Nanobody replacements against a DNA methylase

The target is a DNA methylase from Alphaproteobacteria.

Target sequence: MHPVRRQISPHAARLRRERTEAEDRFWQAARNRQIDGFKFRFQHSLGPYVADFACLEAMLIVEIDGGQHTETGDARRTAFLEGRGFCVLRFWNNDVLSNLDGVVAVVRGALRDG

Starting nanobody, numbered sequentially along the chain: QVQLVESGGGLVQAGGSLRLSCAASGRDFSSYIMGWFRQAPGKEREFVAVVTAKKGSTDYAHSVKGRFTISRDNAKNTVYLQMNSLKPEDTAVYYCAVLGYTFISEGSGYWGQGTQVTVSS

Backbone model:
């Protein structure tokens, strides 16, 4: 009987680590009403989905993505959330990790545009 | 297919001005948040300016506030960056971007090719 071999993908492991770090980075910038006084909630449930970050006051959702989704593959999730009245913003892990100020500026713009 | 094409870069003396343009095609971007980023040699790409879709609100990196102005012309599907009082530290490749939805970093056209701005002292 042959043992089952686990294939360890450095790419997949790196993407998981980067997503967790990116979520932490954004949360540290958004928590305690730091972005224009708006309250963000981490991992907020909405129907069959769990939003990474939600600001209910502004009907804004922020999602941080590890690069394994296509625009088409995310369309159903986005349509559901927008049908509930939310604006959905998505950022790649690398955008958050290397350009947090830019991510926060976009989020602030969306909060003010609401 | 989405394309963003930056133009208006060049060589300019410190204190001078340039106006960058970003022509978008393949999709109407009037409902998207648009922005400018820049990357100097050996540095990470940094945020410069953003303009929102509905209200046209703007925001800027601290280093460019008061000198740069972002604007959009939805009829032309075009975003602009007016750069005044240019400094040598503004030297970079400038990129236009569609913001707020999924970025596809592998072969997708949500970022332009960039336009070089060089500010000599």
């Amino acid at each position: 009987m042959h043992p089952v071999r686990r294939q360890i993908s450095p790419h997949a492991a790196r993407l998981r680590r980067e997503r967790t770090e990116a979520e932490d980075r954004f949360w540290q910038a958004a928590r305690n009403r730091q972005i224009d006084g708006f309250k963000f909630r981490f991992q907020h449930s909405l129907g069959p989905y769990v939003a990474d970050f939600a600001c209910l006051e502004a009907m804004l959702i922020v999602e941080i993505d590890g690069g394994q989704h296509t625009e088409t593959g995310d369309a159903r999730r986005t349509a559901f959330l927008e049908g509930r009245g939310f604006c959905v913003l998505r950022f790649w892990n690398n955008d958050v990790l290397s350009n947090l100020d830019g991510v926060v500026a976009v989020v602030r713009g969306a909060l003010r545009d609401g | 297919q989405v394309q963003l094409v930056e133009s208006g870069g060049g060589l300019v003396q410190a204190g001078g001005s340039l106006r960058l343009s970003c022509a978008a095609s393949g999709r109407d971007f009037s409902s998207y948040i648009m922005g400018w980023f820049r990357q100097a040699p050996g540095k990470e790409r940094e945020f410069v300016a953003v303009v929102t879709a509905k209200k046209g609100s703007t925001d800027y990196a601290h280093s460019v506030k008061g000198r740069f102005t972002i604007s959009r012309d939805n009829a032309k599907n075009t975003v602009y960056l007016q750069m005044n009082s240019l400094k040598p530290e503004d030297t970079a490749v400038y990129y236009c971007a569609v913001l707020g939805y999924t970025f596809i970093s592998e072969g997708s056209g949500y970022w332009g090719q960039g336009t070089q701005v060089t500010v000599s002292s």

All structures and binding outcomes here are computed predictions, not measurements.

The first variant changes F to L at position 103 and I to G at position 104, both in the binder's CDR3, and predicted affinity is about the same. F103 rests on target W92 and I104 grazes target E71, while neither new residue keeps a steady contact. The old contacts appear to contribute little, and the starting design stays.

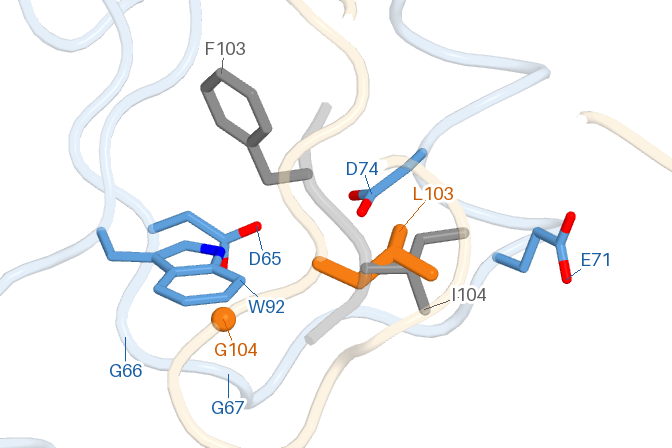
F to L at 103 and I to G at 104 near target E71 and W92, with old side chains in gray overlaid on the new pose, new ones in orange and target residues in blue. Here and below, any dashes link polar atoms that lie close in one sampled model; the text follows the consensus of the predictions, so the two can differ.

Next come G to L at position 100, Y to V at 101 and Y to S at 110, which leave the modelled interaction about as strong. V101 packs against target V88 and L89, where the tyrosine only brushes E82 and V88. Binder position 100 remains marginal and 110 unengaged, so the closer hydrophobic fit brings no net benefit.

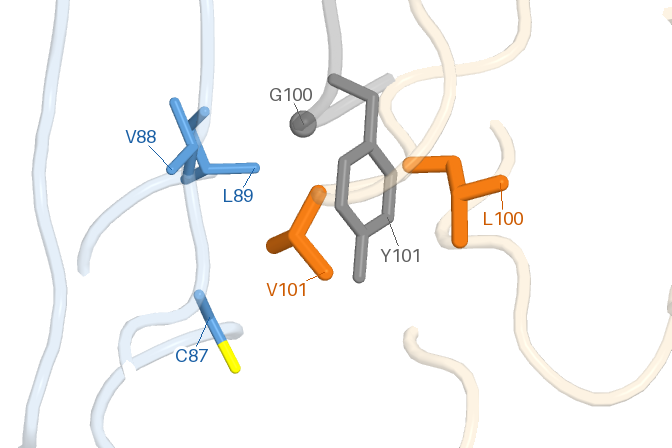
Y to V at 101 and G to L at 100, overlaid near target C87, V88 and L89.

With K to R at position 55 in CDR2 and F to L at 103, the nanobody is predicted to bind about equally well. The pose shifts, and L103 meets target E82 instead of W92. R55 loses the lysine's hydrogen bond to the target R112 backbone but adds one to the D113 backbone, plausibly an even trade.

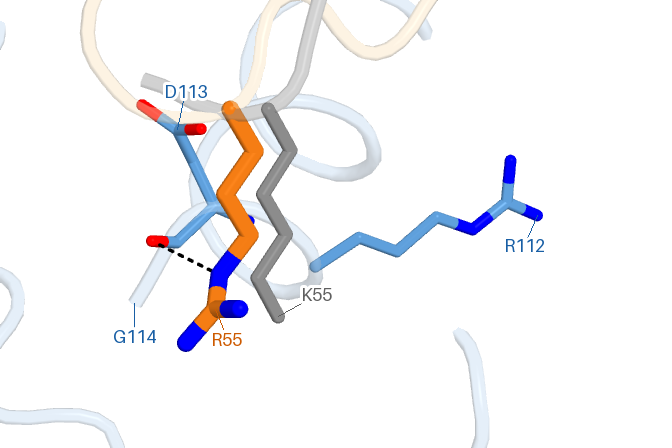
K to R at 55 beside target R112, D113 and G114.

Replacing T with S at position 102 and F with L at 103 makes no real difference to predicted affinity. T102's faint contact with target D74 and R90 disappears, as does F103's packing on target W92. This stretch of CDR3 seems only loosely engaged.

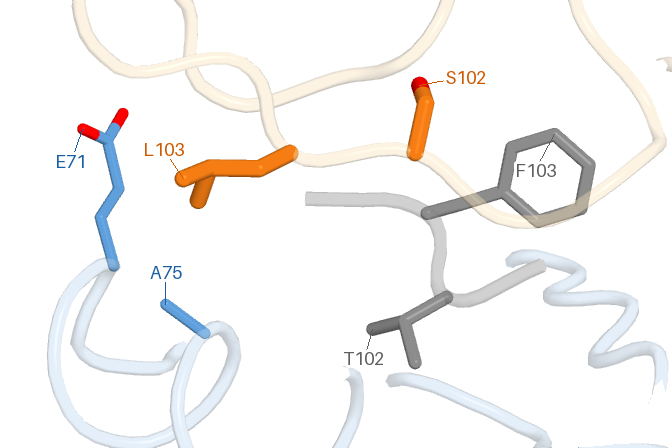
T to S at 102 and F to L at 103, overlaid near target E71 and A75.

A variant with T to K at position 52, F to I at 103 and I to N at 104 is predicted to bind worse. In CDR2, T52 sits against target helix residues G109 and D113, hydrogen bonding to the latter. Lysine may be too long for that spot, but the variant cannot be placed reliably and no replacement is isolated.

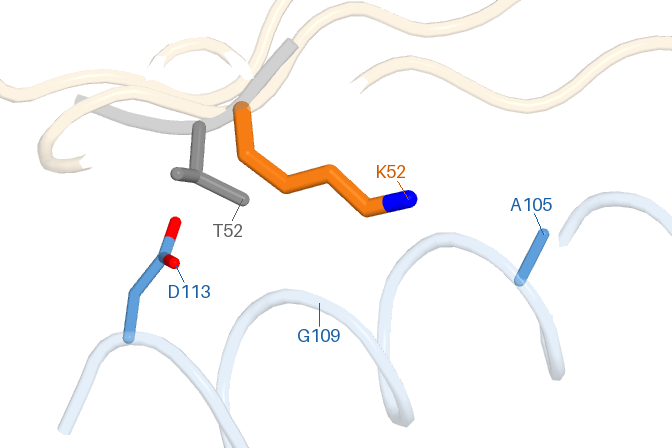
T to K at 52 with target A105, G109 and D113.

Changing T to W at position 102, F to L at 103 and I to M at 104 leaves the modelled interface about as good as before. W102 finds no steady partner despite its size. L103 only skims target D74 and R90, and M104 does likewise with target E71 and A75.

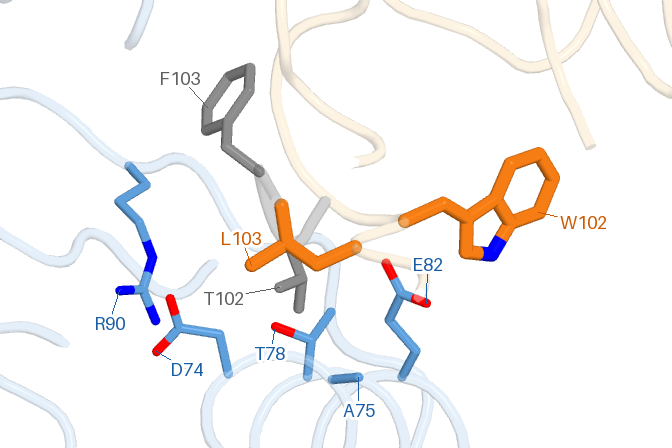
T to W at 102 and F to L at 103, overlaid near target D74, T78 and R90.

For K to R at position 55, Y to L at 101 and T to S at 102, predicted affinity is essentially unchanged. Arginine, also long and positive, reproduces the lysine's contacts with target R112 and D113. L101 and S102 lightly touch target V88 and R90, and binder I104 settles against R90 without evident gain.

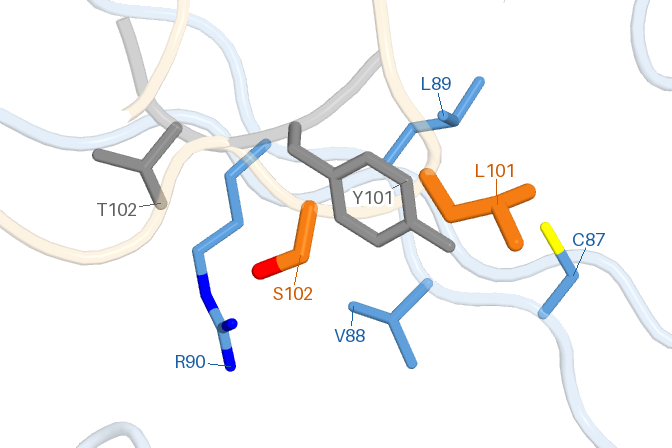
T to S at 102 and Y to L at 101, overlaid near target V88, L89 and R90.

Pairing Y to L at position 101 with F to I at 103 also leaves predicted binding level. L101 has no lasting contact, and I103 grazes target E71 in place of the packing on W92. Neither aromatic ring looks essential in the starting design, which is still the best so far.

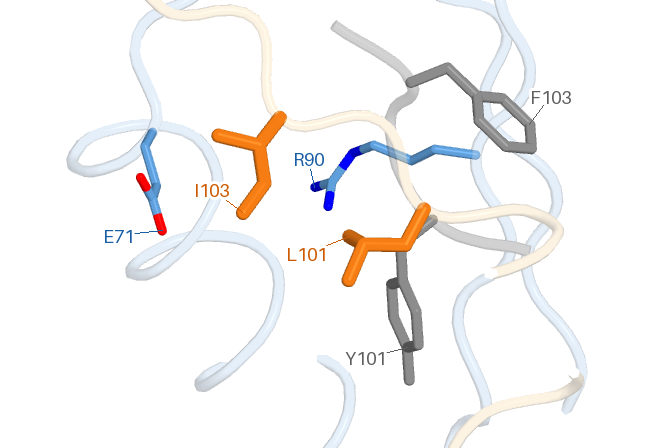
F to I at 103 and Y to L at 101, overlaid near target E71 and R90.

With T to D at position 52, D to S at 59 and T to Q at 102, the modelled interaction gets weaker. No dependable pose emerges, so the explanation is inferred from the old contacts. D52 would put a negative charge beside target D113, and S59 cannot keep D59's salt bridge to target R108.

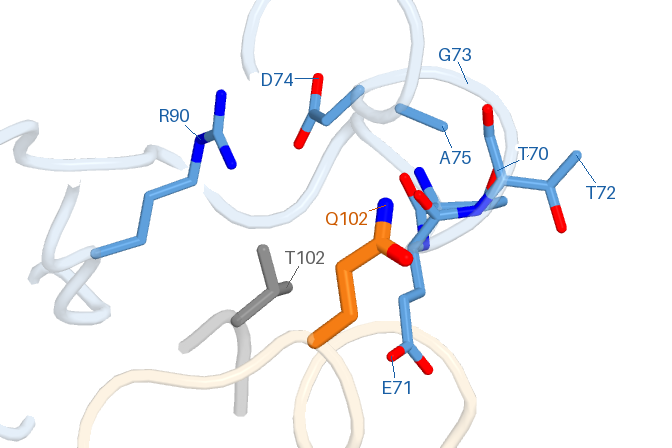
T to Q at 102, laid onto the earlier pose near target E71, D74 and R90.

The variant with I to G at position 104 and S to N at 105 is predicted to bind far more tightly. S105 only brushes target W92, whereas N105 packs against target E71, and G104 makes no steady contact. The pose shifts, bringing binder I33, F47 and Y101 against target G109, D101 and L89 respectively. Glycine may let the loop rearrange, though it brings no gain in the first variant, which points to asparagine or the combination. Both replacements are carried forward.

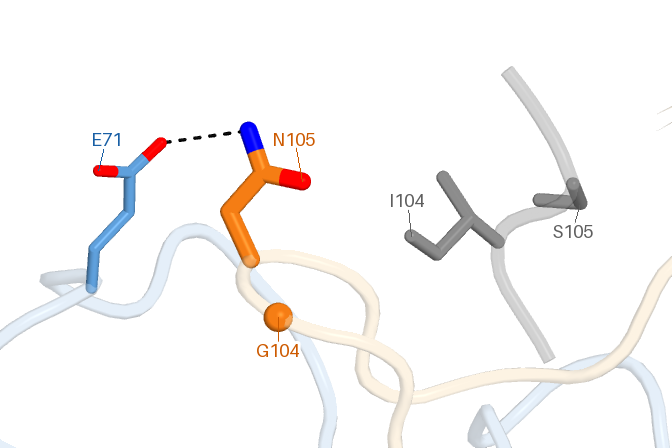
S to N at 105 and I to G at 104, overlaid near target E71.

On that background, T to W at position 52, G to I at 100 and Y to L at 101 make predicted affinity much lower. In the best design so far, binder G100 forms a backbone hydrogen bond with target R90, and Y101 lies on target L89. The variant's placement is uncertain, but tryptophan could crowd the target helix and isoleucine could disturb the backbone pairing.

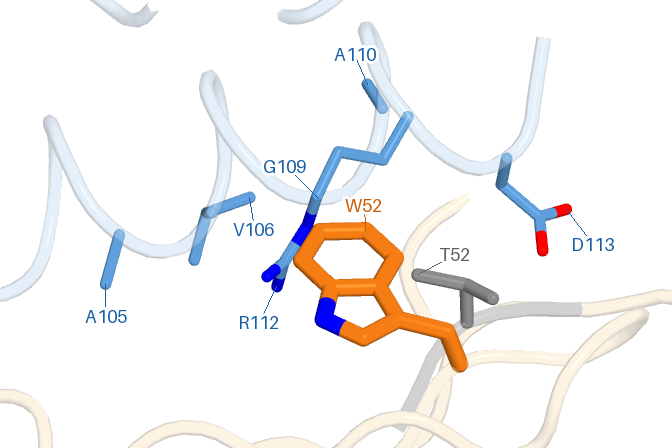
T to W at 52 with target G109, A110 and D113.

After T to I at position 52, N to Q at 105 and G to T at 107, the modelled interface deteriorates sharply, leaving no trustworthy pose. Isoleucine is branched like threonine but lacks a hydroxyl to offer target D113. Lengthening N105 against target E71, or adding a side chain at 107 near target W92, might also contribute.

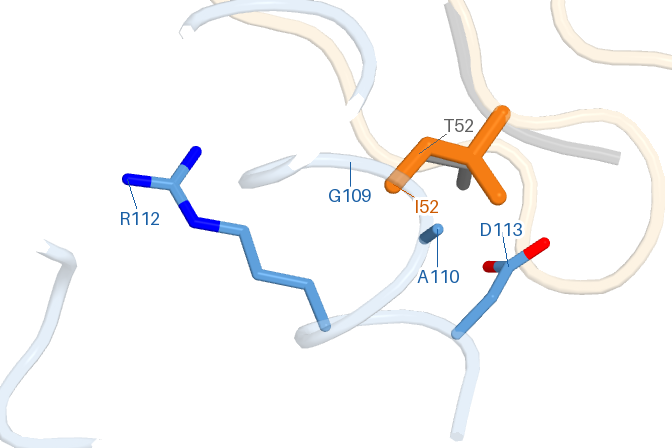
T to I at 52, laid onto the earlier pose near target G109, A110 and D113.

Changing L to H at position 99, E to G at 106 and G to P at 109 gives a stronger modelled interaction. H99 packs against target F91 and V106, which leucine only grazes. P109 lays its ring on target R90 and W92, where glycine has no steady contact, while G106 touches the target only lightly.

The pose shifts again, and binder Y101 gains packing on target A110 and D113 plus a hydrogen bond to D113. Together these gains seem to outweigh losses that include the hydrogen bonds from binder G100 to target R90 and from binder S108 to target W92. This becomes the best design so far.

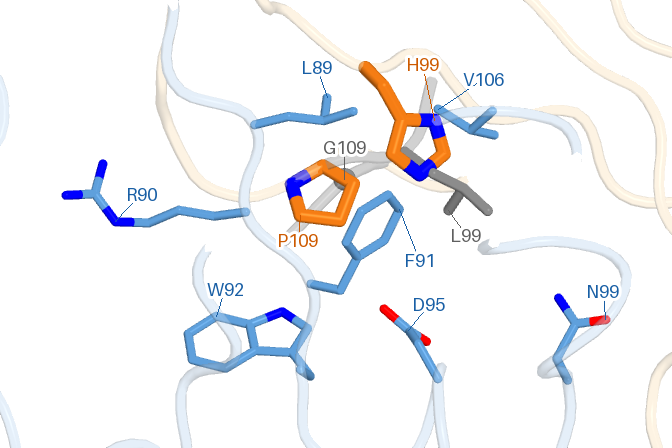
L to H at 99 and G to P at 109 with target R90, F91, W92 and V106.

The next variant has D to G at position 59, Y to K at 101 and P to V at 109, and is predicted to bind far worse. Its pose is unresolved. It removes the salt bridge partner of target R108, the tyrosine spanning target L89, A110 and D113, and the proline on target R90 and W92, any of which could matter.

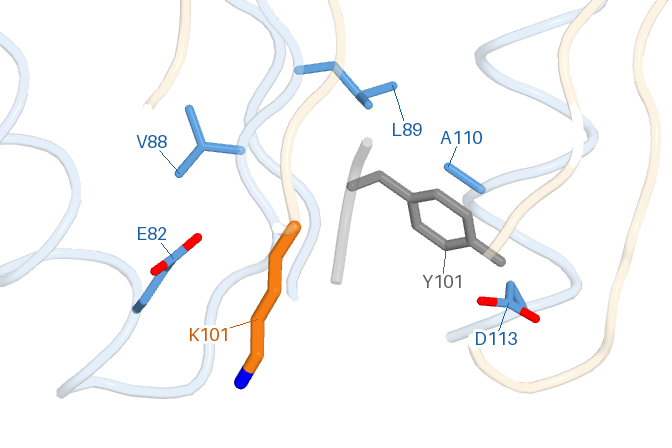
Y to K at 101 with target L89, A110 and D113.

With Y to F at position 101, F to V at 103 and N to F at 105, predicted affinity is much lower. None of the new side chains holds a steady contact, and the packing of binder F103 and backbone hydrogen bond of G104 to target E82 are gone. Phenylalanine lacks tyrosine's hydroxyl, so losing the bond to target D113 may help unseat the loop.

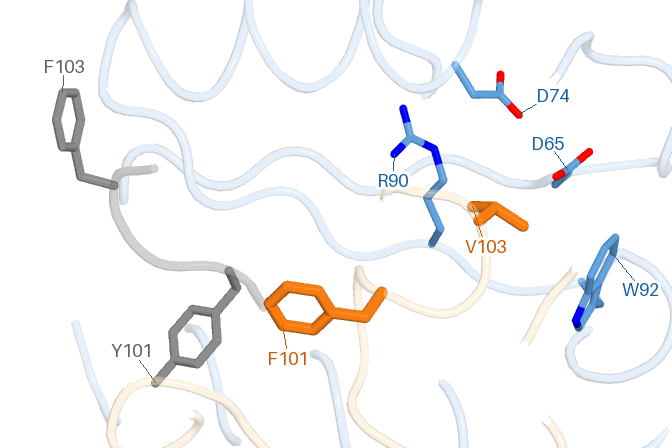
Y to F at 101 and F to V at 103, overlaid near target D74, R90 and W92.

Combining H to W at position 99 with T to S at 102 weakens the modelled interaction. W99 keeps target F91 and V106 and adds L89, while position 102 stays peripheral. However, binder I33 comes off target G109 and binder P109 comes off target W92. The larger ring may gain local contact at the expense of the surrounding fit.

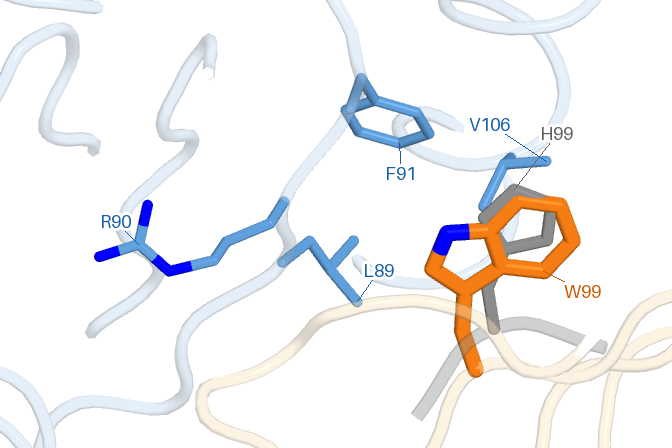
H to W at 99 with target L89, F91 and V106.

Given Y to I at position 101 and G to Y at 106, the nanobody is predicted to bind much more weakly. I101 retains target L89 but loses A110 and D113, and binder P109 leaves target W92. Y106 hydrogen bonds to target D74 and packs against D74 and R90, apparently too little to compensate.

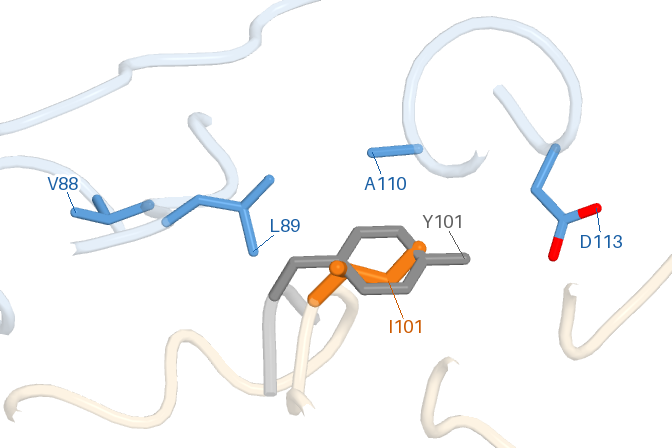
Y to I at 101 with target L89, A110 and D113.

With T to S at position 52, A to G at 53 and S to Y at 108, the modelled interface improves. S52 and G53 preserve the hydrogen bonds to target D113. Where S108 packs only against target W92, Y108 reaches target D65, H69, R90, F91 and W92 and hydrogen bonds to D65. A broad ring with a polar tip suits this mixed surface and is the likeliest cause, although it is not tested alone. Binder Y101 loses its packing on target L89 and A110, but all three replacements are kept.

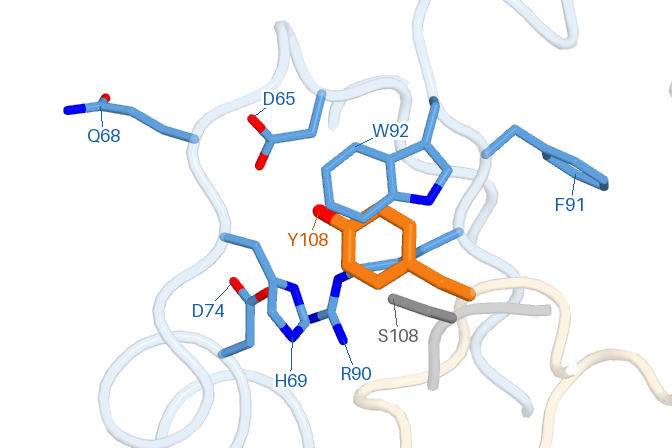
S to Y at 108 with target D65, H69, R90, F91 and W92.

Changing K to R at position 55 and H to F at 99 leaves predicted affinity about the same. R55 repeats the lysine's contacts with target R112 and D113. F99 packs against target F91 as well as the V106 that histidine already reaches, with no clear benefit, and neither replacement is kept.

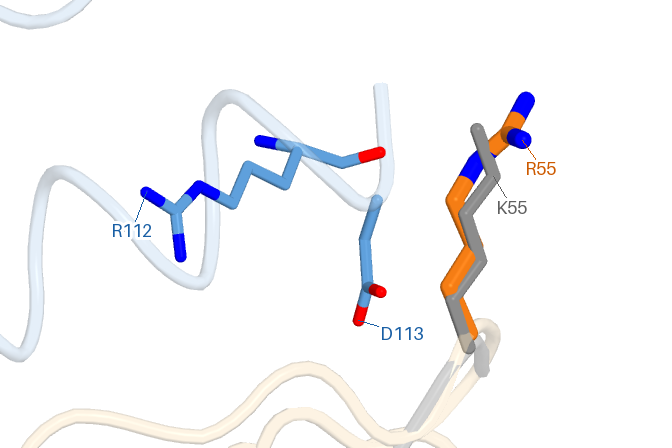
K to R at 55 beside target R112 and D113.

The best design overall carries S52, G53, H99, G104, N105, G106, Y108 and P109. It has a confidently modelled interface and is predicted to bind far better than the starting nanobody.

Final sequence: QVQLVESGGGLVQAGGSLRLSCAASGRDFSSYIMGWFRQAPGKEREFVAVVSGKKGSTDYAHSVKGRFTISRDNAKNTVYLQMNSLKPEDTAVYYCAVHGYTFGNGGYPYWGQGTQVTVSS

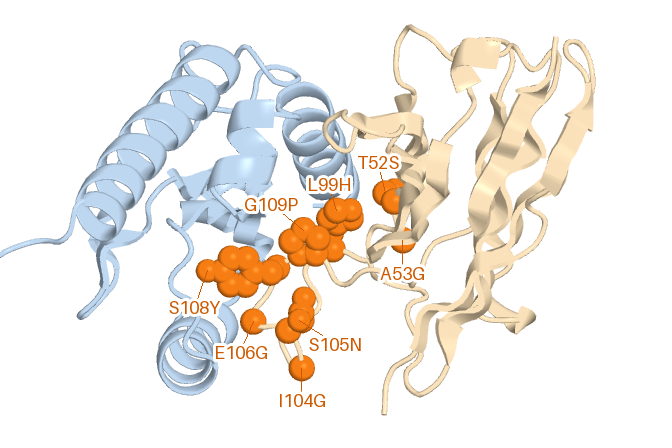
The whole final complex, with the target pale blue, the binder pale orange and side chains that differ from the start as orange spheres.

The predictions favor a binder that fits closely along the target helix running through G102 to D113. Binder I33, F47 and V50 provide hydrophobic packing, the backbone of positions 53 to 55 hydrogen bonds to target D113, and acidic D59 pairs with target R108. Position 52 suits a small hydroxyl side chain, serine or threonine, while 55 accepts lysine or arginine.

In CDR3, they favor a medium ring such as histidine or phenylalanine at 99, and tyrosine at 108 against the target patch around D65 and W92. Glycines at 106 and 107 offer backbone hydrogen bonds to target R90, and T102 bonds to target E82. G104, N105 and P109 arrive in favorable combinations and may help shape the loop. Tyrosine at 101 looks worth keeping once it reaches target D113, though it is not a main contact in the final model.

What they disfavor, always in combination with other replacements, is a bulky, charged or purely hydrophobic residue at binder position 52, loss of the acid at 59, tryptophan at 99, and replacement of Y101 once it is engaged with the target.